# Antibody recognition of the CWC22 MI domain

The antibody Fv in this study covered a largely helical surface on the MI domain of the *Caenorhabditis elegans* pre-mRNA-splicing factor CWC22 homolog. The site included short loops with acidic side chains and a helix rich in arginine. All structures and outcomes described here were predicted computationally, and none was verified by experiment.

Target sequence: AFRREVYLTMQSSLDYQEAAHKLLKMKIPDSMQNELCAMLVDCCAQQRTYERFYGMLIERFCRLRLEYQQYFEKLCQDTYSTIHRIDITKLRNLARLIAHLLSTDAIDWKILADMKM

Starting Fv: VH: EVQLVQSGAEVKKPGASVKVSCKASGYTFTDYIMHWVRQAPGQGLEWIGGIRINKGVTKYRQKFQGRVTMTADTSTSTVYMELSSLRSEDTAVYYCARSDNDDSSGSYTGFLGVWGQGTLVTVSS VL: DVQVTQSPSSLSASVGDRVTITCRSSQSLEADPDTYALSWYLHKPGKAPQLLIYEASNRFSGVPDRFSGSGSGTDFTLTISSLQPEDFATYYCMQSLLYPYTFGQGTKVEIK

The two are predicted to dock like this:
Amino acid sequence: AFRREVYLTMQSSLDYQEAAHKLLKMKIPDSMQNELCAMLVDCCAQQRTYERFYGMLIERFCRLRLEYQQYFEKLCQDTYSTIHRIDITKLRNLARLIAHLLSTDAIDWKILADMKM
Amino acid sequence: EVQLVQSGAEVKKPGASVKVSCKASGYTFTDYIMHWVRQAPGQGLEWIGGIRINKGVTKYRQKFQGRVTMTADTSTSTVYMELSSLRSEDTAVYYCARSDNDDSSGSYTGFLGVWGQGTLVTVSS
Amino acid sequence: DVQVTQSPSSLSASVGDRVTITCRSSQSLEADPDTYALSWYLHKPGKAPQLLIYEASNRFSGVPDRFSGSGSGTDFTLTISSLQPEDFATYYCMQSLLYPYTFGQGTKVEIK
Repeated sequence: AFRREVYLTMQSSLDYQEAAHKLLKMKIPDSMQNELCAMLVDCCAQQRTYERFYGMLIERFCRLRLEYQQYFEKLCQDTYSTIHRIDITKLRNLARLIAHLLSTDAIDWKILADMKM
Repeated sequence: EVQLVQSGAEVKKPGASVKVSCKASGYTFTDYIMHWVRQAPGQGLEWIGGIRINKGVTKYRQKFQGRVTMTADTSTSTVYMELSSLRSEDTAVYYCARSDNDDSSGSYTGFLGVWGQGTLVTVSS
Repeated sequence: DVQVTQSPSSLSASVGDRVTITCRSSQSLEADPDTYALSWYLHKPGKAPQLLIYEASNRFSGVPDRFSGSGSGTDFTLTISSLQPEDFATYYCMQSLLYPYTFGQGTKVEIK
């Protein structure tokens, strides 16, 4: 139910600002915030190609609260540690997402040091 | 440079349909929302609707729901707005406009930074 | 739908005058802390509208310094510090917090 509602919100929104507004209006409990963040990243990864919609949506969440930024940083590091298990299409989308978030300073560049770049 | 170039003026009879095109260049077409705004003679600006290009998701102002269809052709970077069952009050200049919420500006709110030149649609007997 | 109302509907002014136009929203336009989904446009007959101000107070690229925006919540102001001949036009505010996007009714600035 929660995952379906989040998915439908992103699929029905005209732009990322509408999606963000609707998601924030849902008043998602603290216990589900990690799940929300994971779903945004997963939806981005599952598209045929990288979509700016998801990069901008995730960036906005990173800038709204430090907790969101930290969740997304963790998800980026986890992606790196499992890179060999991710199919090439999802990997490309995730790489583009991470590049967007780094280039806009939405997430801290320090995650690259932890990734042994 | 970012440009939006619209099709030429149209004269239509009541009850007919019109399809206005807006060809985009200078940016990644599928990354942005295209909006349509009109101005009837003596009236203000009126938002008609918008389209999320890569998914084809549309939203229309309620008064146009059922009469307007927005589509996009990614192979030609062109958005179309078709308005059917035309009435004399549909006489207006129709503009396409790209939503500009570019992260380089730091904006997280929509604004219409790039506009087409406008297309006059005249509906008369 | 979010309503936005401009005041005045028209005004007459001379070159060099300071001009102030207000826009009031039926609800707060705060999108994020201290970020307001309100933009201002200039429109001349026969021309496409031009963006002047976005996020209530940010001047768009290429817009002269005499244009400034201010305000928060529901009340916003566009100011032209010294009116120039090319500034005689109709000005619109637009809210972009929620769809449908809505414009104010416009403020026509005419030569006195």

Numbering is sequential along each chain, not by an antibody scheme. Binder residues are marked heavy or light, and unmarked residues belong to the target.

At the start, heavy I33, heavy R52, heavy K59 and light Y99 surrounded L14, while heavy Y108 lay against E59, R60 and R63. Each variant was made from and compared with the reference, the best design up to that point.

## 1. Heavy G110→L, light A31→V and light D32→T

Heavy G110 and light A31 made backbone hydrogen bonds to Q17 and R60, respectively, and light D32 formed a salt bridge with R60. Predicted binding was essentially unchanged. Both backbone bonds survived, the leucine rested against D15 and Y16, and the threonine met L64. The added packing may have offset the loss of the salt bridge and of hydrogen bonds from heavy Y108.

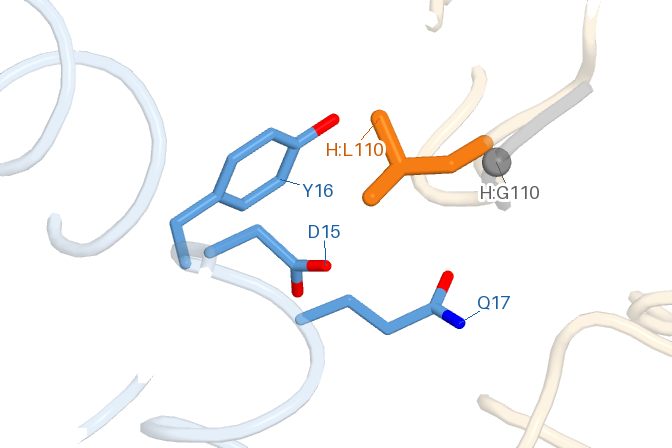
Heavy G110→L beside D15, Y16 and Q17, with the old side chain gray, the new one orange and target residues blue. In every panel, a dashed line is a polar contact in that particular model; only those that persist from model to model count as bonds in the text.

## 2. Heavy G110→N

The CDR-H3 glycine, bonded to Q17 through its backbone, was replaced on its own. Predicted affinity held level. Asparagine kept that bond and added another to D15, but heavy Y108 lost its bond to E59. A new hydrogen bond often gains little because it replaces one to water.

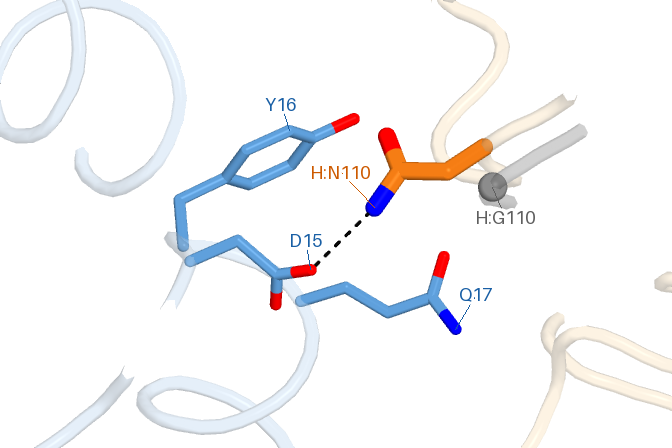
Heavy G110→N with target D15, Y16 and Q17.

## 3. Heavy K55→H, heavy K59→N and light Y99→H

Heavy K55 and heavy K59 formed salt bridges with E51 and E18, respectively, while light Y99 covered L14, D15 and E18. The modelled interaction was about as strong as before. Heavy H55 hydrogen-bonded to E51, and both heavy N59 and light H99 to E18. Neutral partners could apparently serve these carboxylates about as well as lysines.

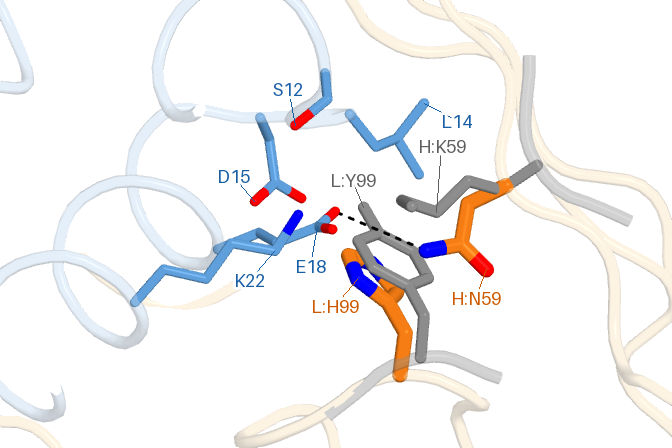
Light Y99→H and heavy K59→N near target L14, D15, E18 and K22.

## 4. Heavy N54→K, light D32→W and light Y99→D

Heavy N54 grazed E51, light D32 paired with R60, and light Y99 hydrogen-bonded to D15 while lying against L14 and E18. Predicted binding was reduced.

The lysine bonded to T49 and the Y50 backbone, and the tryptophan settled among A20, L24, R60, F61 and L64. Light D99, however, lost the tyrosine's contacts and brought negative charge close to E18, whose salt bridge with heavy K59 disappeared. This was a plausible cause, although the substitution was not tested alone.

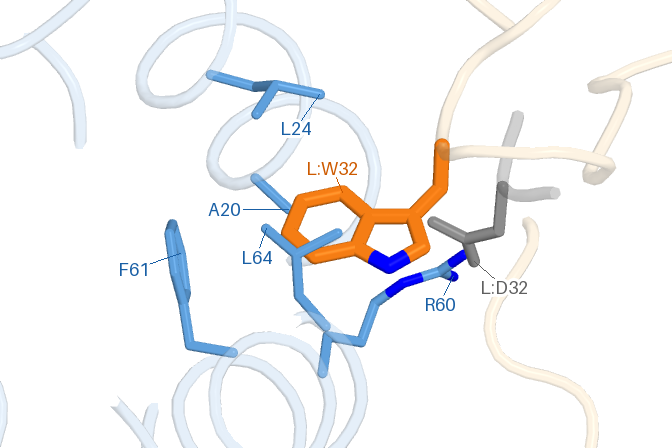
Light D32→W with target A20, L24, R60, F61 and L64.

## 5. Heavy K55→L, heavy G110→E and light S96→N

Heavy K55 engaged Q47 and E51, heavy G110 bonded to Q17, and light S96 only brushed Q17. The combination was computed to be neutral. The leucine lay against Q11, and the asparagine remained peripheral. The glutamate contacted D15 and Y16, where packing may have balanced repulsion between the acids.

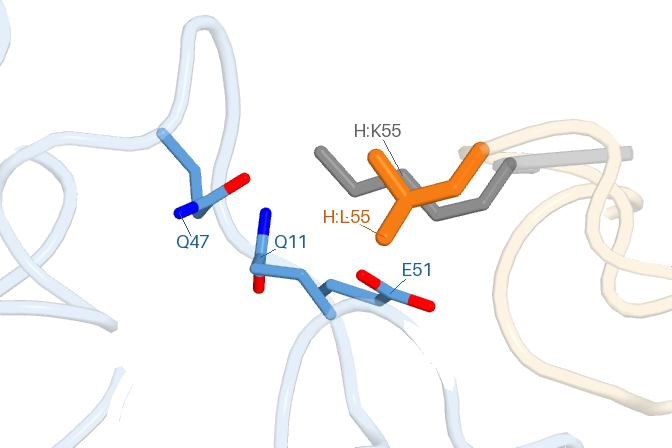
Heavy K55→L with target Q11, Q47 and E51.

## 6. Light D32→T

The CDR-L1 aspartate that paired with R60 was substituted alone. There was no appreciable shift in predicted affinity. Threonine leaned on R60 and L64, suggesting that modest packing could stand in for the salt bridge.

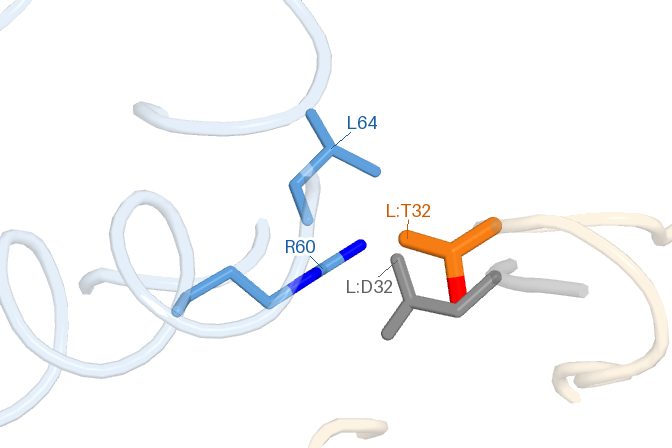
Light D32→T with target R60 and L64.

## 7. Heavy N101→D

Heavy N101 made a backbone hydrogen bond to target R52. With aspartate there, predicted binding stayed much the same. A salt bridge to R52 formed, but heavy Y108 lost its hydrogen bonds to E59 and R63, perhaps cancelling the benefit.

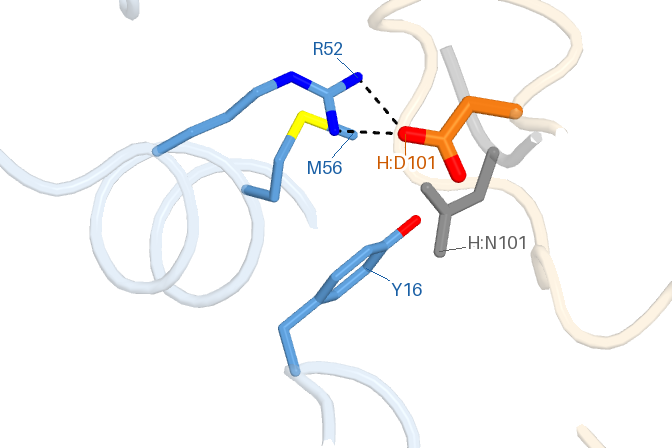
Heavy N101→D with target Y16, R52 and M56.

## 8. Heavy G110→Y

An aromatic residue replaced the glycine whose backbone bonded to Q17. The modelled interaction became neither stronger nor weaker. Tyrosine spread across D15, Y16 and Q17 without retaining the backbone bond. The site evidently had room for bulk but did not reward it.

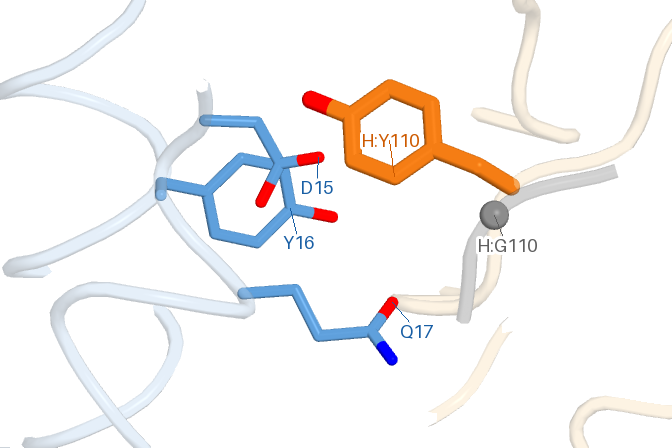
Heavy G110→Y with target D15, Y16 and Q17.

## 9. Heavy K55→I, heavy V57→T and light D32→T

In the reference, still the starting Fv, heavy K55 engaged Q47 and E51, heavy V57 skimmed Q11 through L14, and light D32 paired with R60. Predicted affinity increased, and this variant became the reference.

The isoleucine rested on Q11, heavy T57 contacted S12 and hydrogen-bonded to the Q11 backbone, and light T32 lay against R60. Since light D32→T had been neutral alone, the gain probably involved the CDR-H2 pair, whose separate effects were unresolved.

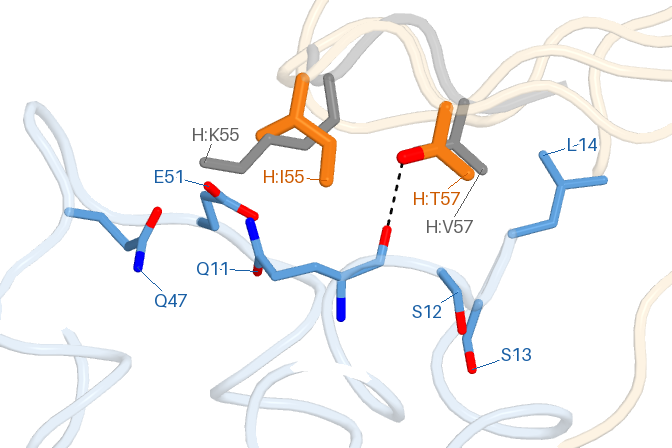
Heavy V57→T and heavy K55→I near target Q11, S12, Q47 and E51.

## 10. Heavy S105→G, heavy G110→L and light A31→V

Heavy S105 had no persistent partner, heavy G110 now only grazed Q17, and the light A31 backbone bonded to R60. Predicted binding was slightly improved, and all three substitutions were carried forward.

The heavy G105 backbone bonded to R63, the leucine covered D15 and Y16, and the valine made only glancing contact. The latter two substitutions had appeared in the neutral variant 1, so the difference may have reflected glycine's flexibility or the altered CDR-H2.

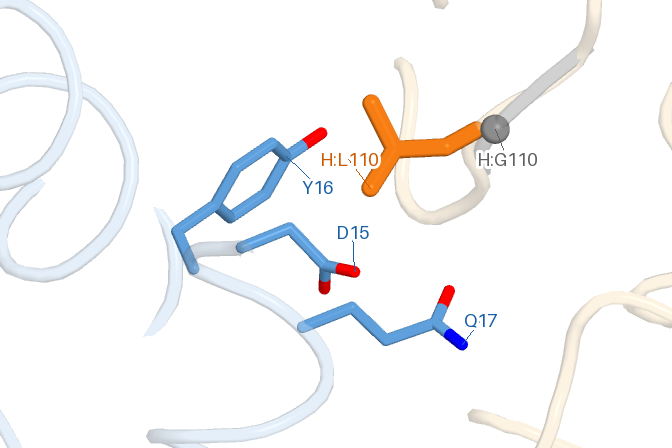
Heavy G110→L with target D15, Y16 and Q17.

## 11. Heavy G105→S, heavy L110→W and light S96→T

Heavy G105 and light S96 made backbone bonds to R63 and Q17, respectively, and heavy L110 covered D15 and Y16. The set left predicted affinity about the same. Serine lost the R63 bond, threonine kept the Q17 bond, and tryptophan hydrogen-bonded to D15 while spanning D15 through Q17. Gain and loss possibly balanced.

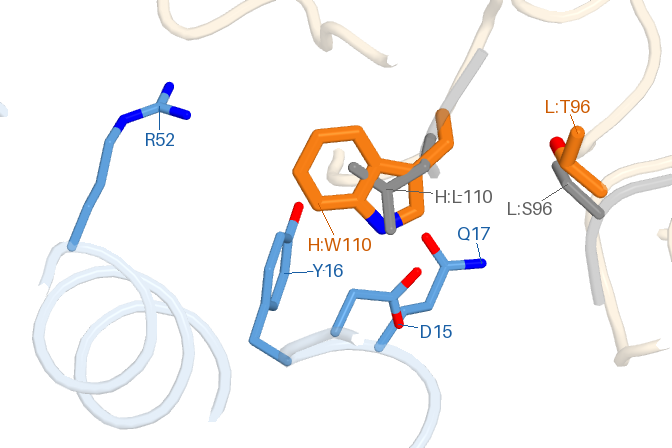
Heavy L110→W and light S96→T with target D15, Y16, Q17 and R52.

## 12. Heavy N101→E, light T32→D and light A37→N

Heavy N101 hydrogen-bonded to target R52, light T32 scarcely reached R60, and light A37 had no stable contact. These substitutions were computed to be neutral. Glutamate formed a salt bridge with R52, aspartate formed another with R60, and asparagine bonded to Q17. As in variants 6 and 7, charge pairing with these arginines seemed worth little, perhaps because of the cost of shedding water.

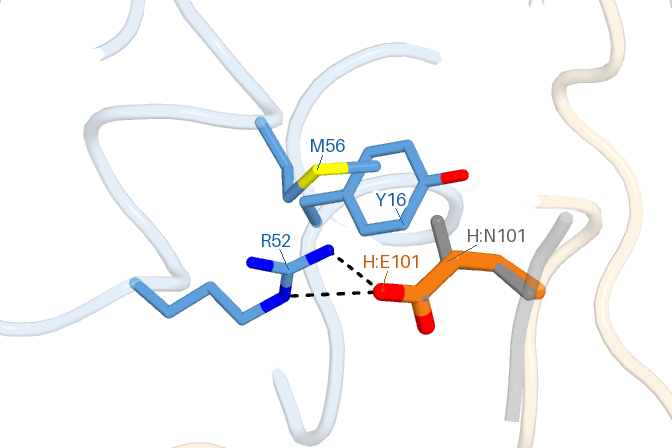
Heavy N101→E with target Y16, R52 and M56.

## 13. Heavy T57→V, heavy L110→Y and light T32→S

Heavy T57 bonded to the Q11 backbone, heavy L110 lay on D15 and Y16, and light T32 brushed R60. Predicted binding was effectively unchanged. Valine kept the S12 contact but lost the hydrogen bond, tyrosine extended to Q17, and serine stayed marginal. The threonine's bond thus appeared dispensable, at least in this combination.

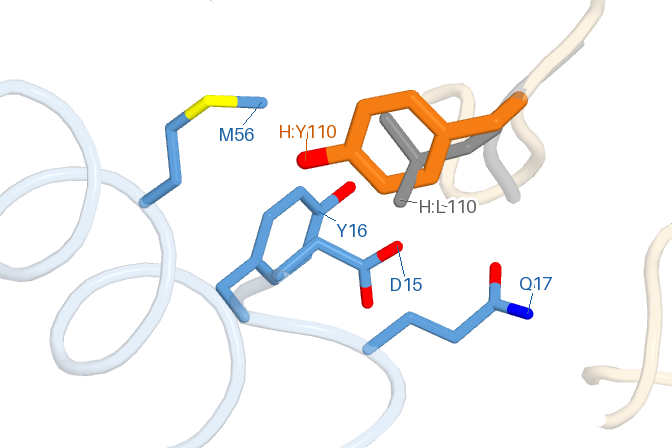
Heavy L110→Y with target D15, Y16, Q17 and M56.

## 14. Heavy S99→L

Heavy S99, at the base of CDR-H3, made no lasting contact with the target. With leucine in its place, the modelled interaction got stronger, and the variant became the reference.

The longer side chain reached D15, and heavy L110 gained contact with Q17, although backbone bonds from heavy G105 and light S96 were lost. Leucine cannot pair with a carboxylate, so it probably helped by filling space beside the target loop.

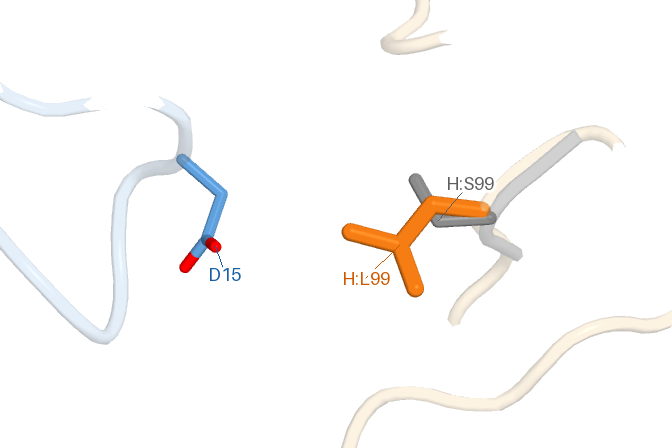
Heavy S99→L with target D15.

## 15. Heavy I55→S, heavy L99→H and heavy G105→Q

Heavy I55 rested on Q11 and heavy L99 on D15, while heavy G105 skirted E59 and R63. Predicted affinity decreased sharply.

Histidine still met D15, but neither serine nor glutamine held a contact. Heavy R52 lost its links to E51 and the M10 backbone, and heavy N54 its bond to E51. A loosened CDR-H2 and a polar ring in place of leucine were both plausible causes, which this variant could not separate.

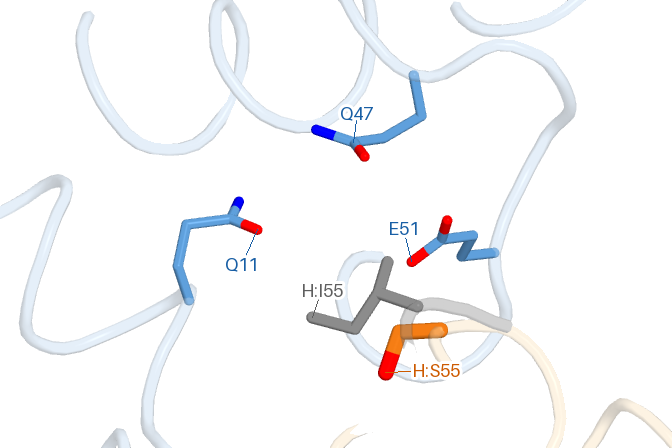
Heavy I55→S with target Q11, Q47 and E51.

## 16. Heavy I33→T, heavy G106→Y and heavy L110→E

Heavy I33 contacted L14 and D15, heavy G106 grazed E59 and R63, and heavy L110 spanned D15 through Q17. The modelled interaction kept roughly its strength. Threonine retained only L14, and tyrosine hardly reached R63. Glutamate brought like charge near D15, possibly compensated by packing against D15 and Y16 and a backbone bond to Q17.

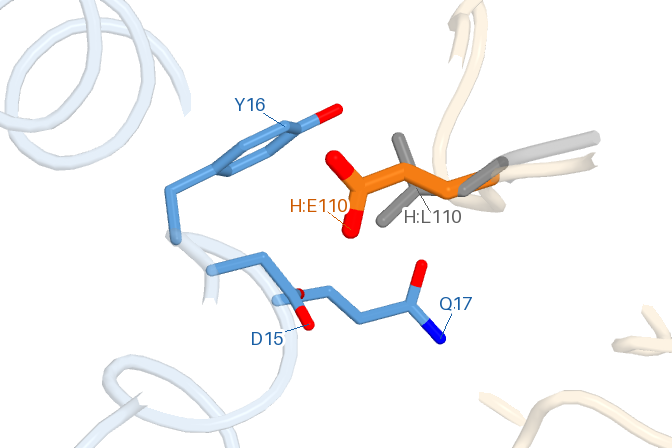
Heavy L110→E with target D15, Y16 and Q17.

## The final design and the target's preferences

Variant 14 was the best overall, with a confidently modelled interface and predicted binding greatly improved over the start. It carried heavy K55→I, V57→T, S99→L, S105→G and G110→L, together with light A31→V and D32→T.

Final Fv: VH: EVQLVQSGAEVKKPGASVKVSCKASGYTFTDYIMHWVRQAPGQGLEWIGGIRINIGTTKYRQKFQGRVTMTADTSTSTVYMELSSLRSEDTAVYYCARLDNDDSGGSYTLFLGVWGQGTLVTVSS VL: DVQVTQSPSSLSASVGDRVTITCRSSQSLEVTPDTYALSWYLHKPGKAPQLLIYEASNRFSGVPDRFSGSGSGTDFTLTISSLQPEDFATYYCMQSLLYPYTFGQGTKVEIK

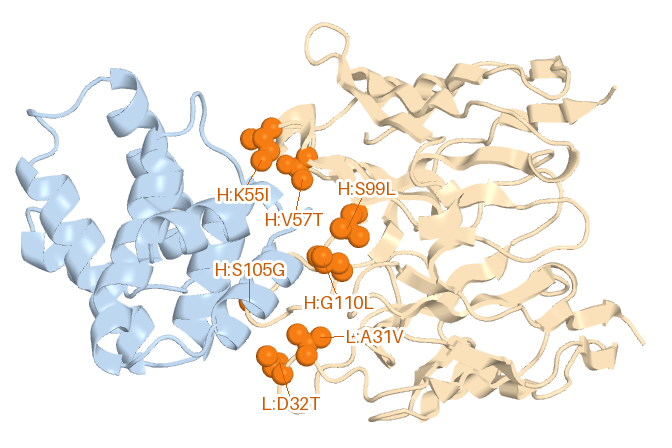
The final complex, with the target pale blue, the binder pale orange and side chains that differ from the start as orange spheres.

The predictions favored close packing along the target from Q11 to E18. Leucine at heavy 99, against D15, had the clearest individual support. Isoleucine at heavy 55 with threonine or valine at heavy 57 suited Q11 and S12. Heavy I33 and light Y99 enclosed L14 and D15, although threonine and histidine, respectively, were tolerated. Heavy 59 served E18 with lysine or asparagine, and heavy 110 accepted leucine among widely differing side chains.

Heavy R52, bonded to E51 and the backbones of M10 and S13, and heavy Y108, lying against R60 and R63, also carried the interface, though neither was varied.

The predictions gave no clear reward for extra salt bridges to target R52 or R60. They disfavored the combinations that put an acid at light 99 near E18, or polar residues in place of both heavy I55 and heavy L99. Their preference was for branched aliphatic side chains at those two heavy positions, with the polar network of CDR-H2 left intact.